# Editing a minibinder against a Brix domain protein

Our target was the probable Brix domain-containing ribosomal biogenesis protein from Methanohalophilus.

Target sequence: MLISSSRSPSPPTRTLCKYLASFFNCEYVTRGKSGLEDILYGMDAETLLIVGQYHGNPASMTFLDSEGQQQLSIWMNVVFYDKPKKSSSKDSMPSIKGSGKLAGFLADLLPEGNNNSRCSIQVADDLMSFYCNGNNLFNLKIKGFKTTDD

Starting binder sequence: DIFRTFTPEEIEQIRRENRENAEYMARVIGEAPLSGEDRERFRARLDAIAENAPANLDELVGQGATARKINRAMRLPRRQLRFLERDVERAAQ

Every structure here was computed, and every verdict on binding was drawn from those predictions, with nothing measured in a laboratory.

## Trial 1: Arg72Gln

We began in the binder's third helix with Arg72Gln, an edit that was expected to hurt. Neither the starting design nor the variant could be placed on the target with confidence, so we had no contacts to explain why. Glutamine removed a positive charge while remaining polar, but we could not tell whether that was the cause. The starting design remained our baseline, the best design so far.

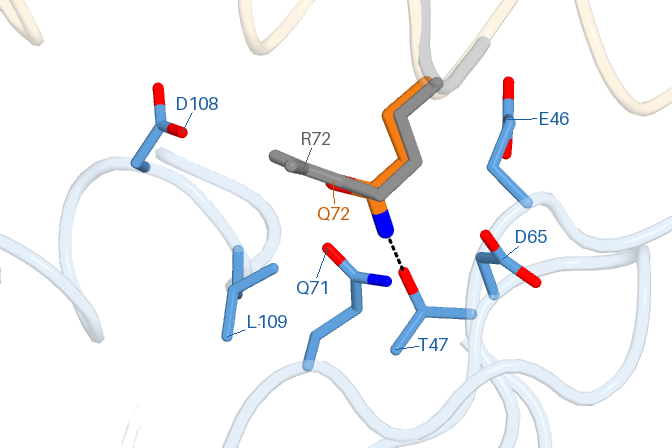
Arg72Gln is shown with the old side chain in gray, the new one in orange, and target residues, including Gln71, Asp108 and Leu109, in blue. Throughout, dashed lines are the polar contacts of just the one model drawn; the text goes by what most predictions agree on, which may be fewer bonds.

## Trial 2: Arg79Ala

Two turns along the same helix came Arg79Ala, and the modelled interaction got much stronger. The binder now had a credible position on the target, with Ala79 just grazing the target's Ser66 and Glu67.

How could such a faint contact matter so much? The likely benefit lay in what had been removed: a long arginine may have kept the helix from settling against this target loop, where a methyl group fitted easily. Arg79Ala was carried forward into the baseline.

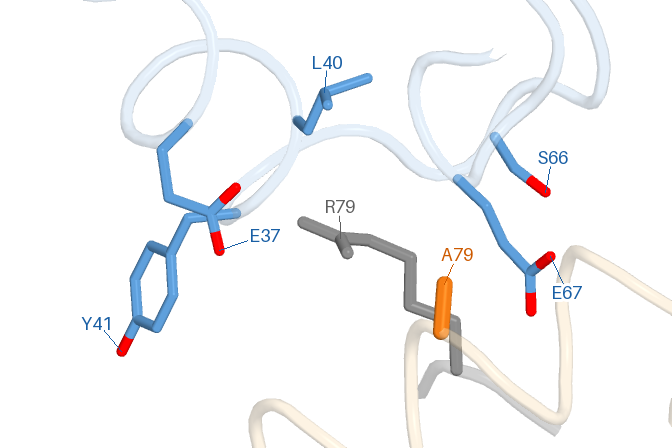
Arg79Ala is shown with target residues Glu37, Leu40, Tyr41, Ser66 and Glu67.

## Trial 3: Arg75Tyr

With Arg75Tyr, also in the third helix, the design was expected to be a much weaker binder. Arg75 had rested against the target's Asp65 and Glu67, forming a salt bridge with Asp65 and a backbone hydrogen bond to Ser66. With tyrosine there, the complex could no longer be modelled reliably. A flexible, positive side chain presumably suited this acidic patch in a way that a neutral ring could not, and Arg75 stayed.

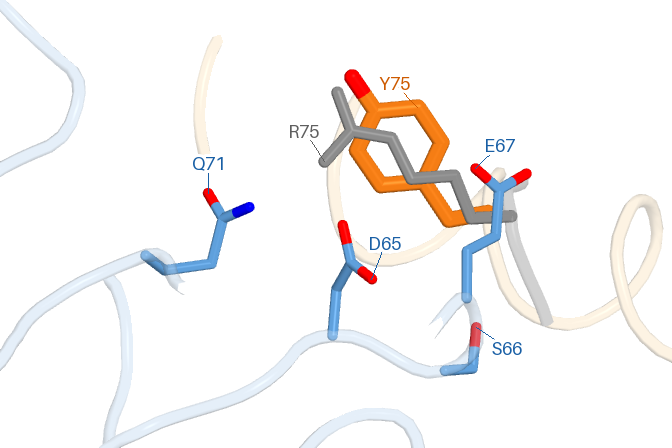
Arg75Tyr is shown with target residues Asp65, Ser66, Glu67 and Gln71.

## Trial 4: Ala79Tyr

Next was Ala79Tyr, which was expected to hurt badly. Alanine had only brushed the target's Ser66 and Glu67, and tyrosine left the binder's placement uncertain again. Notice that arginine and tyrosine, chemically quite different, had now both gone with an uncertain complex at this position. Their shared bulk was the natural suspect. The baseline kept Ala79.

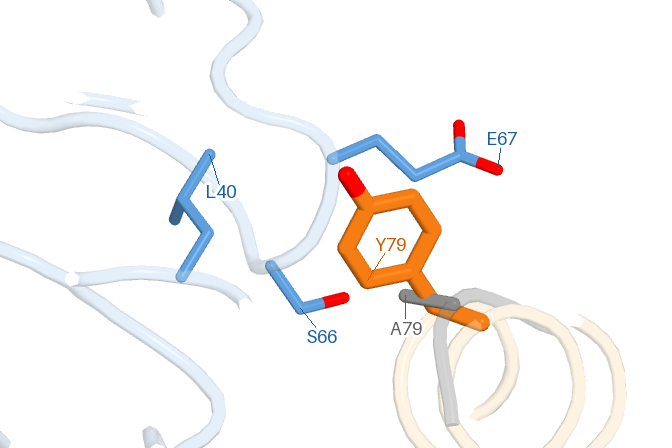
Ala79Tyr appears alongside target residues Leu40, Ser66 and Glu67.

## Trial 5: Arg72Ile

Back at binder position 72, Arg72Ile made the modelled interaction far stronger. The arginine had looked useful: it formed a salt bridge with the target's Asp108, hydrogen-bonded to that residue's backbone, and leaned on Leu109. Isoleucine gave all this up and sat against the target's Gln71, on a strand.

Its binder neighbours, however, gained contacts. Thr66 hydrogen-bonded to the target's Asp108, Lys69 pressed against that same aspartate, and Arg68 met the target's Phe105. A compact hydrophobic residue may have let this whole stretch seat better. Arg72Ile joined Arg79Ala in the baseline.

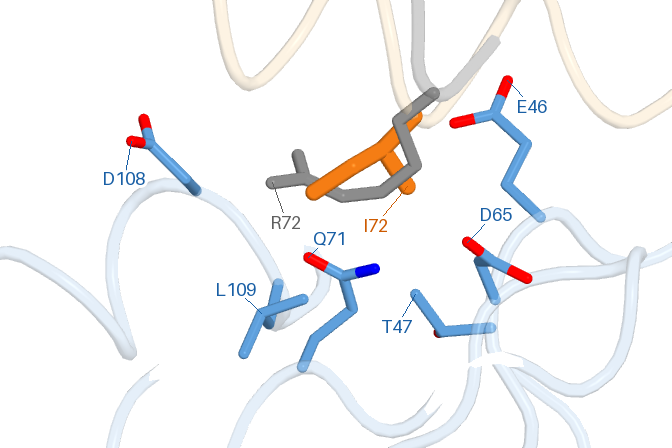
Arg72Ile is drawn among target residues including Gln71, Asp108 and Leu109.

## Trial 6: Arg45Ile

Over in the second helix, Arg45Ile left the modelled interaction about the same. The binder's Arg45 had made only glancing contact with the target's Tyr41, and isoleucine found no lasting partner. This position apparently lay at the margin of the interface, with little to lose. The edit was not kept.

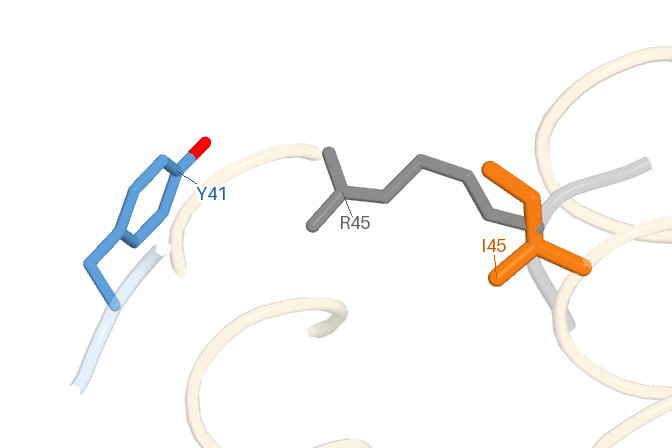
Arg45Ile is shown with the target's Tyr41.

## Trial 7: Leu76Phe

Leu76Phe, in the third helix, was expected neither to help nor to hurt. Leucine had nestled against two target loops, at Asp44, Ala45 and Glu46 and at Ser66, with a backbone hydrogen bond to that serine. Phenylalanine touched the same residues without that bond. Elsewhere, binder Gln80 lost its hydrogen bond to target Asp44, while binder Ile2 reached target Phe105. The site seemed to have room for a ring but no preference for one, so Leu76 remained.

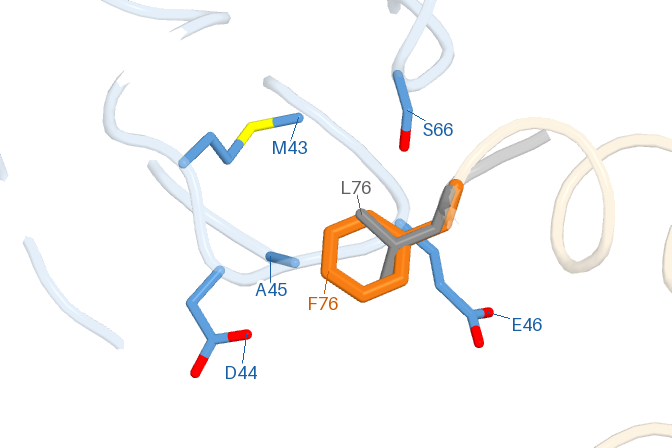
Leu76Phe is shown with target residues Met43, Asp44, Ala45, Glu46 and Ser66.

## Trial 8: Arg68Asn

Near the start of the third helix, Arg68Asn gave a design expected to be a far weaker binder. Arg68 had lain against the target's Phe105 and Asp108 and formed salt bridges with Asp108 and Asp149. The variant had no dependable position on the target. Short, neutral asparagine probably could supply neither the reach to the aromatic ring nor the charge for the aspartates. The baseline held.

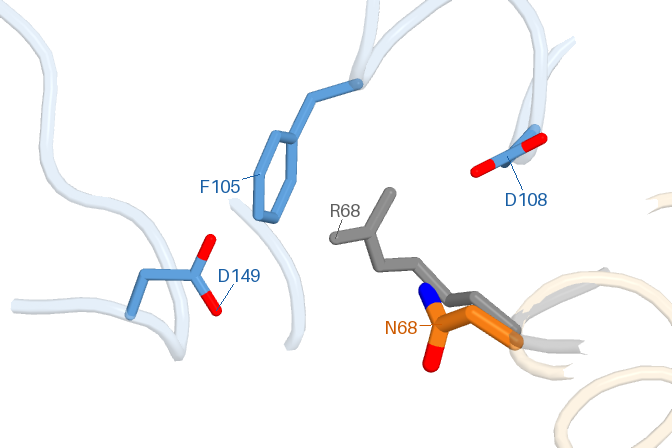
Arg68Asn is shown with the variant laid onto the earlier design's pose, beside target residues Phe105, Asp108 and Asp149.

## Trial 9: Ala73Asn

Ala73Asn made essentially no difference to the modelled interaction. Both residues, at this third-helix position, touched the target's Glu46, although the binder's Asn56 lost its hydrogen bond to that glutamate. There appeared to be space for a somewhat larger, polar side chain, with no net benefit. Alanine stayed.

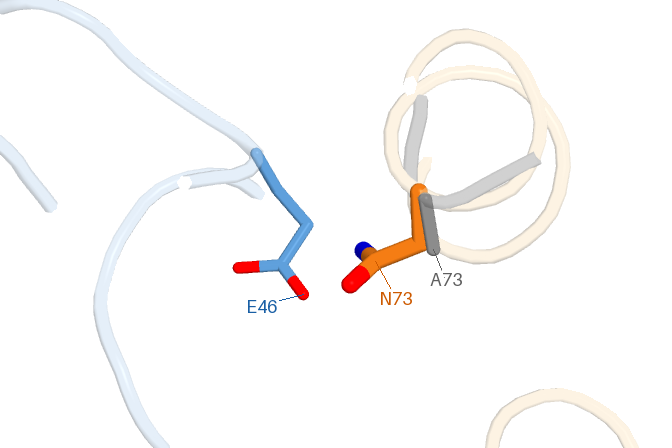
Ala73Asn is drawn beside the target's Glu46.

## Trial 10: Asn56Arg

Then came Asn56Arg in the second helix, and it was expected to help. Asparagine had offered a hydrogen bond to the target's Glu46, whereas arginine formed salt bridges with both Glu46 and Glu112. Binder Lys69 also gained a salt bridge to target Glu46, and binder Ile2 came against target Phe105.

Length and positive charge plausibly worked together here, letting one side chain reach acids on separate target loops. The baseline became Asn56Arg+Arg72Ile+Arg79Ala.

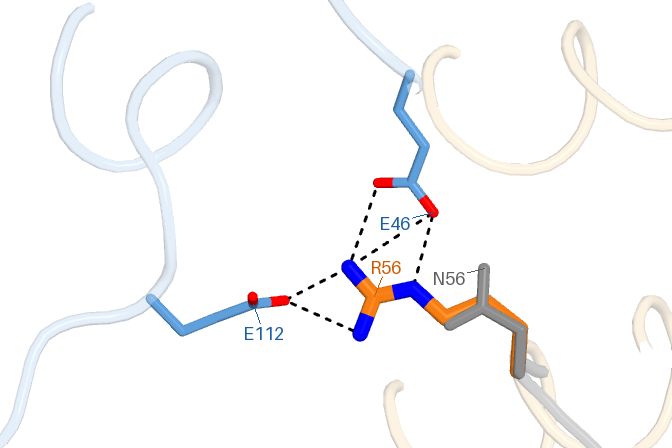
Asn56Arg is shown with target residues Glu46 and Glu112.

## Trial 11: Thr66Ser

In the binder loop before the third helix, Thr66Ser was expected to leave binding much as it was. Serine preserved the hydrogen bond to the target's Asp108 but lost threonine's packing against it. Binder Lys69 gave up its salt bridge with target Glu46 and gained packing against target Glu112. The shared hydroxyl may have been all this position needed. The baseline retained threonine.

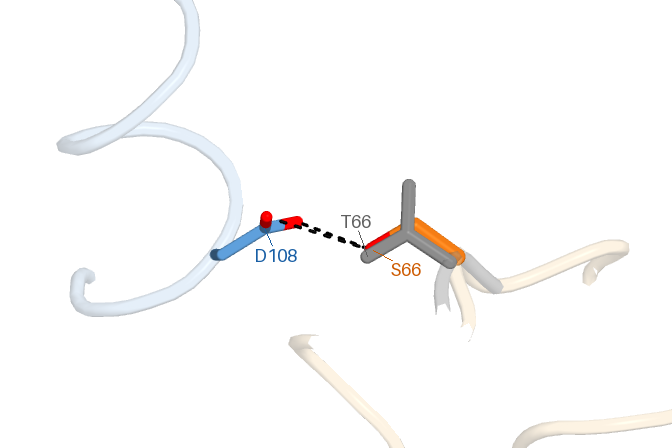
The binder edit Thr66Ser is shown with the target's Asp108.

## Trial 12: Ala79Leu

With Ala79Leu, the modelled interaction got weaker. Alanine by now rested on the target's Ser66, and leucine did likewise. The salt bridge between binder Lys69 and target Glu46 disappeared, but it had also done so in the previous trial without a penalty. Size seemed the better explanation, since arginine, tyrosine and leucine had each fared worse than alanine here. Ala79 stayed.

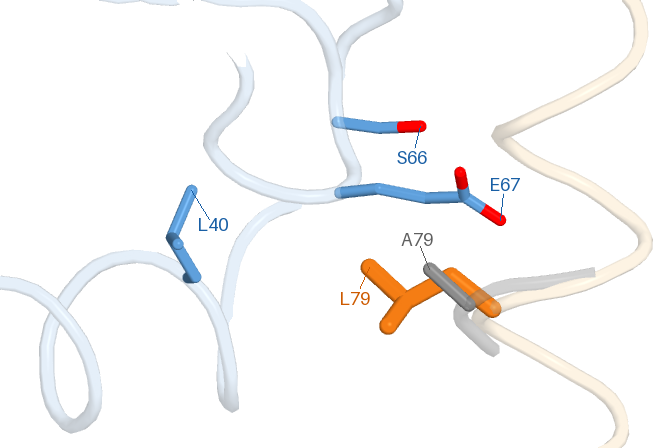
Ala79Leu is drawn with target residues Leu40, Ser66 and Glu67.

## Trial 13: Leu76Ile

Leu76Ile exchanged one isomer for another, and the modelled interaction got much weaker. Isoleucine kept the contacts with the target's Asp44, Ala45, Glu46 and Ser66, including the backbone hydrogen bond. Binder Ile72 gained contact with target Glu46, while binder Lys69 lost its salt bridge to target Glu112 and binder Gln80 its hydrogen bond to target Asp44.

These changes did not clearly explain so large a drop, especially as phenylalanine had shed the Gln80 bond harmlessly. Perhaps isoleucine's branch next to the backbone, absent from both leucine and phenylalanine, fitted poorly here. The edit was dropped.

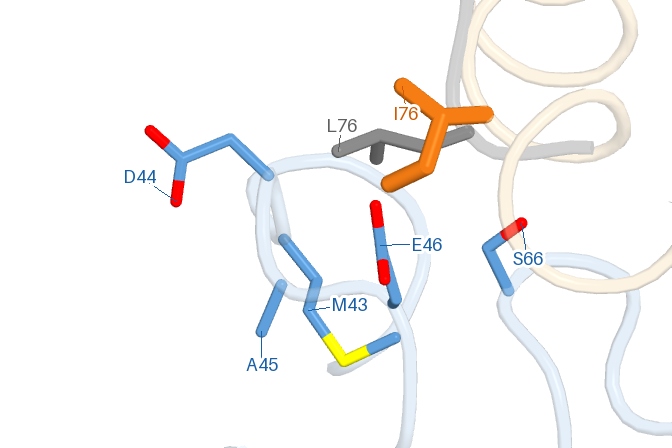
Leu76Ile appears with target residues Met43, Asp44, Ala45, Glu46 and Ser66.

## Trial 14: Ala73Thr

The Ala73Thr variant was expected to bind about as well as the baseline. Threonine lay against the target's Glu46, as alanine had. Binder Lys69 lost its salt bridge to that glutamate, and binder Arg75 and Leu76 lost their backbone hydrogen bonds to target Ser66. Those bonds appeared dispensable in this setting, and position 73 again looked tolerant. The baseline did not change.

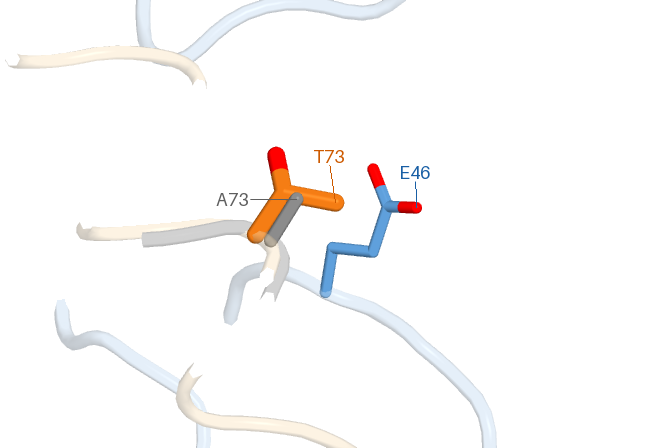
Ala73Thr is shown beside the target's Glu46.

## Trial 15: Leu76Phe

Leu76Phe returned, now with Arg56 in the binder, and the modelled interaction again held roughly steady. The ring covered the same target residues as leucine: Asp44, Ala45, Glu46 and Ser66. Gone were the backbone hydrogen bonds from binder positions 75 and 76 to target Ser66, binder Ala73's contact with target Glu46, and binder Gln80's bond to target Asp44. Binder Glu59 also came close to the like-charged target Glu112.

The larger ring may have compensated, though the contacts alone did not show why these changes cost so little. Leucine was retained.

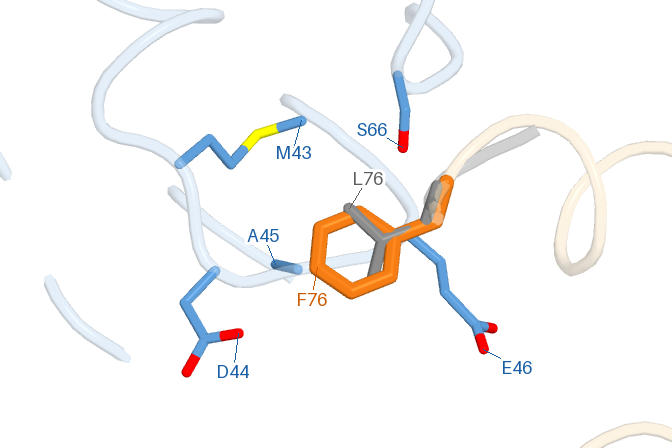
Leu76Phe is drawn among target residues Met43, Asp44, Ala45, Glu46 and Ser66.

## Trial 16: Lys69Arg

Lys69Arg, early in the third helix, was expected to have little effect. Lysine had bridged the target's Glu46 and Glu112 while touching Asp108. Arginine lost the Glu46 bridge, kept the one to Glu112, packed against Asp108 and Glu112, and hydrogen-bonded to the backbone of the target's Leu110. This looked like an even trade between two positive residues in acidic surroundings, and Lys69 stayed.

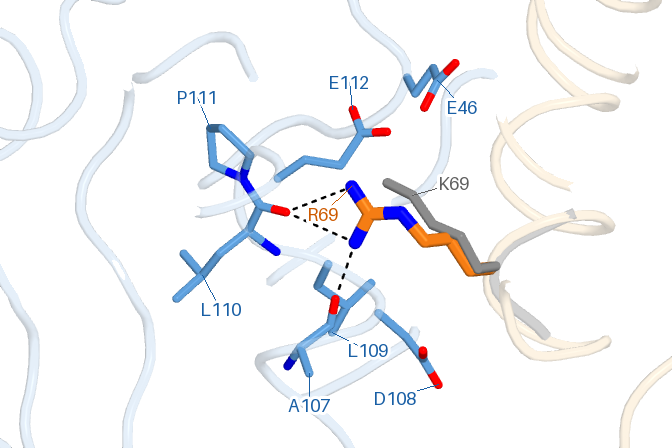
Lys69Arg is shown with target residues including Glu46, Asp108, Leu110 and Glu112.

## Trial 17: Ile72Arg

Ile72Arg restored the starting residue, and the design was expected to be a weaker binder. Arginine kept isoleucine's contact with the target's Gln71 and added Leu109, but formed no salt bridge. Meanwhile, binder Arg68 lost both its packing and its salt bridge with target Asp108, and binder Lys69 lost its bridge to target Glu46. As in trial 5, arginine here seemed to interfere with its neighbours. Ile72 remained.

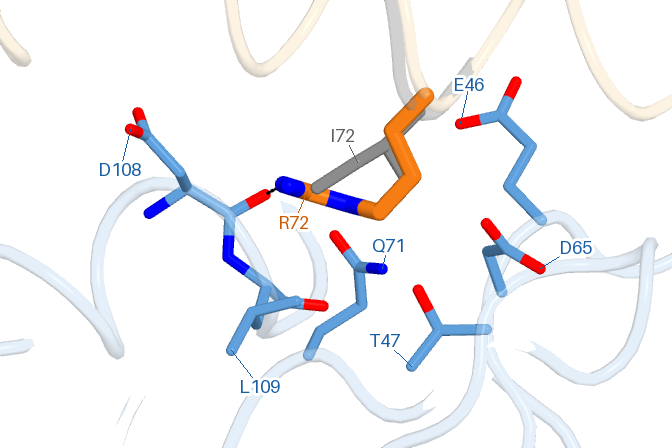
Ile72Arg is drawn among target residues including Glu46, Gln71, Asp108 and Leu109.

## What this target wants from a binder

The best design overall was Asn56Arg+Arg72Ile+Arg79Ala. It had a confidently predicted interface and was expected to be a far stronger binder than the start.

Final binder sequence: DIFRTFTPEEIEQIRRENRENAEYMARVIGEAPLSGEDRERFRARLDAIAENAPARLDELVGQGATARKINIAMRLPRAQLRFLERDVERAAQ

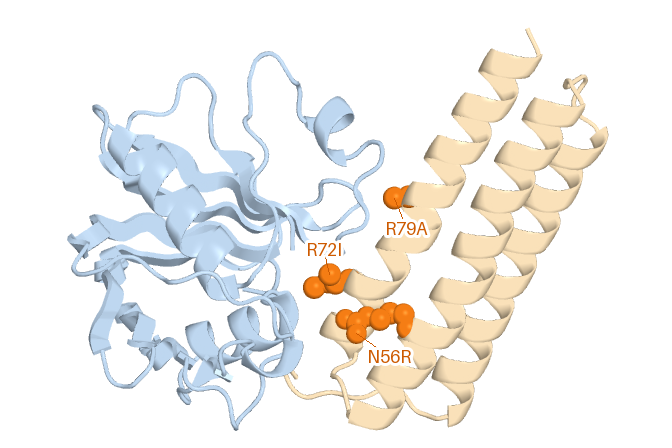
The whole final complex is shown with the target in pale blue, the binder in pale orange, and the side chains that differ from the start as orange spheres.

So what did the predictions favor? Above all, they favored positive side chains placed to meet an acidic surface, mostly from the binder's third helix. Binder Arg68 met target Asp108 and Phe105, and binder Arg75 met target Asp65 and Glu67; the neutral replacement tried at each was expected to hurt greatly. Arginine at binder position 56 reached target Glu46 and Glu112, and either lysine or arginine served at 69. Further along, binder Arg78 and Arg82 paired with target Glu67, while binder Phe83, Arg86 and Asp87 covered the target patch of Glu37, Leu40 and Tyr41, although no trial tested those positions.

Between the charges, the predictions favored particular shapes on the binder: isoleucine at 72, leucine or phenylalanine at 76, and a small alanine at 79. They were indifferent to the edits tried at 45 and 73, and to the choice of threonine or serine at 66. They disfavored bulk at 79, isoleucine at 76, and arginine at 72, where glutamine also fared poorly in the starting design. Even against this acidic surface, the two largest predicted gains came from replacing arginines, so positive charge was favored only where it appeared to fit.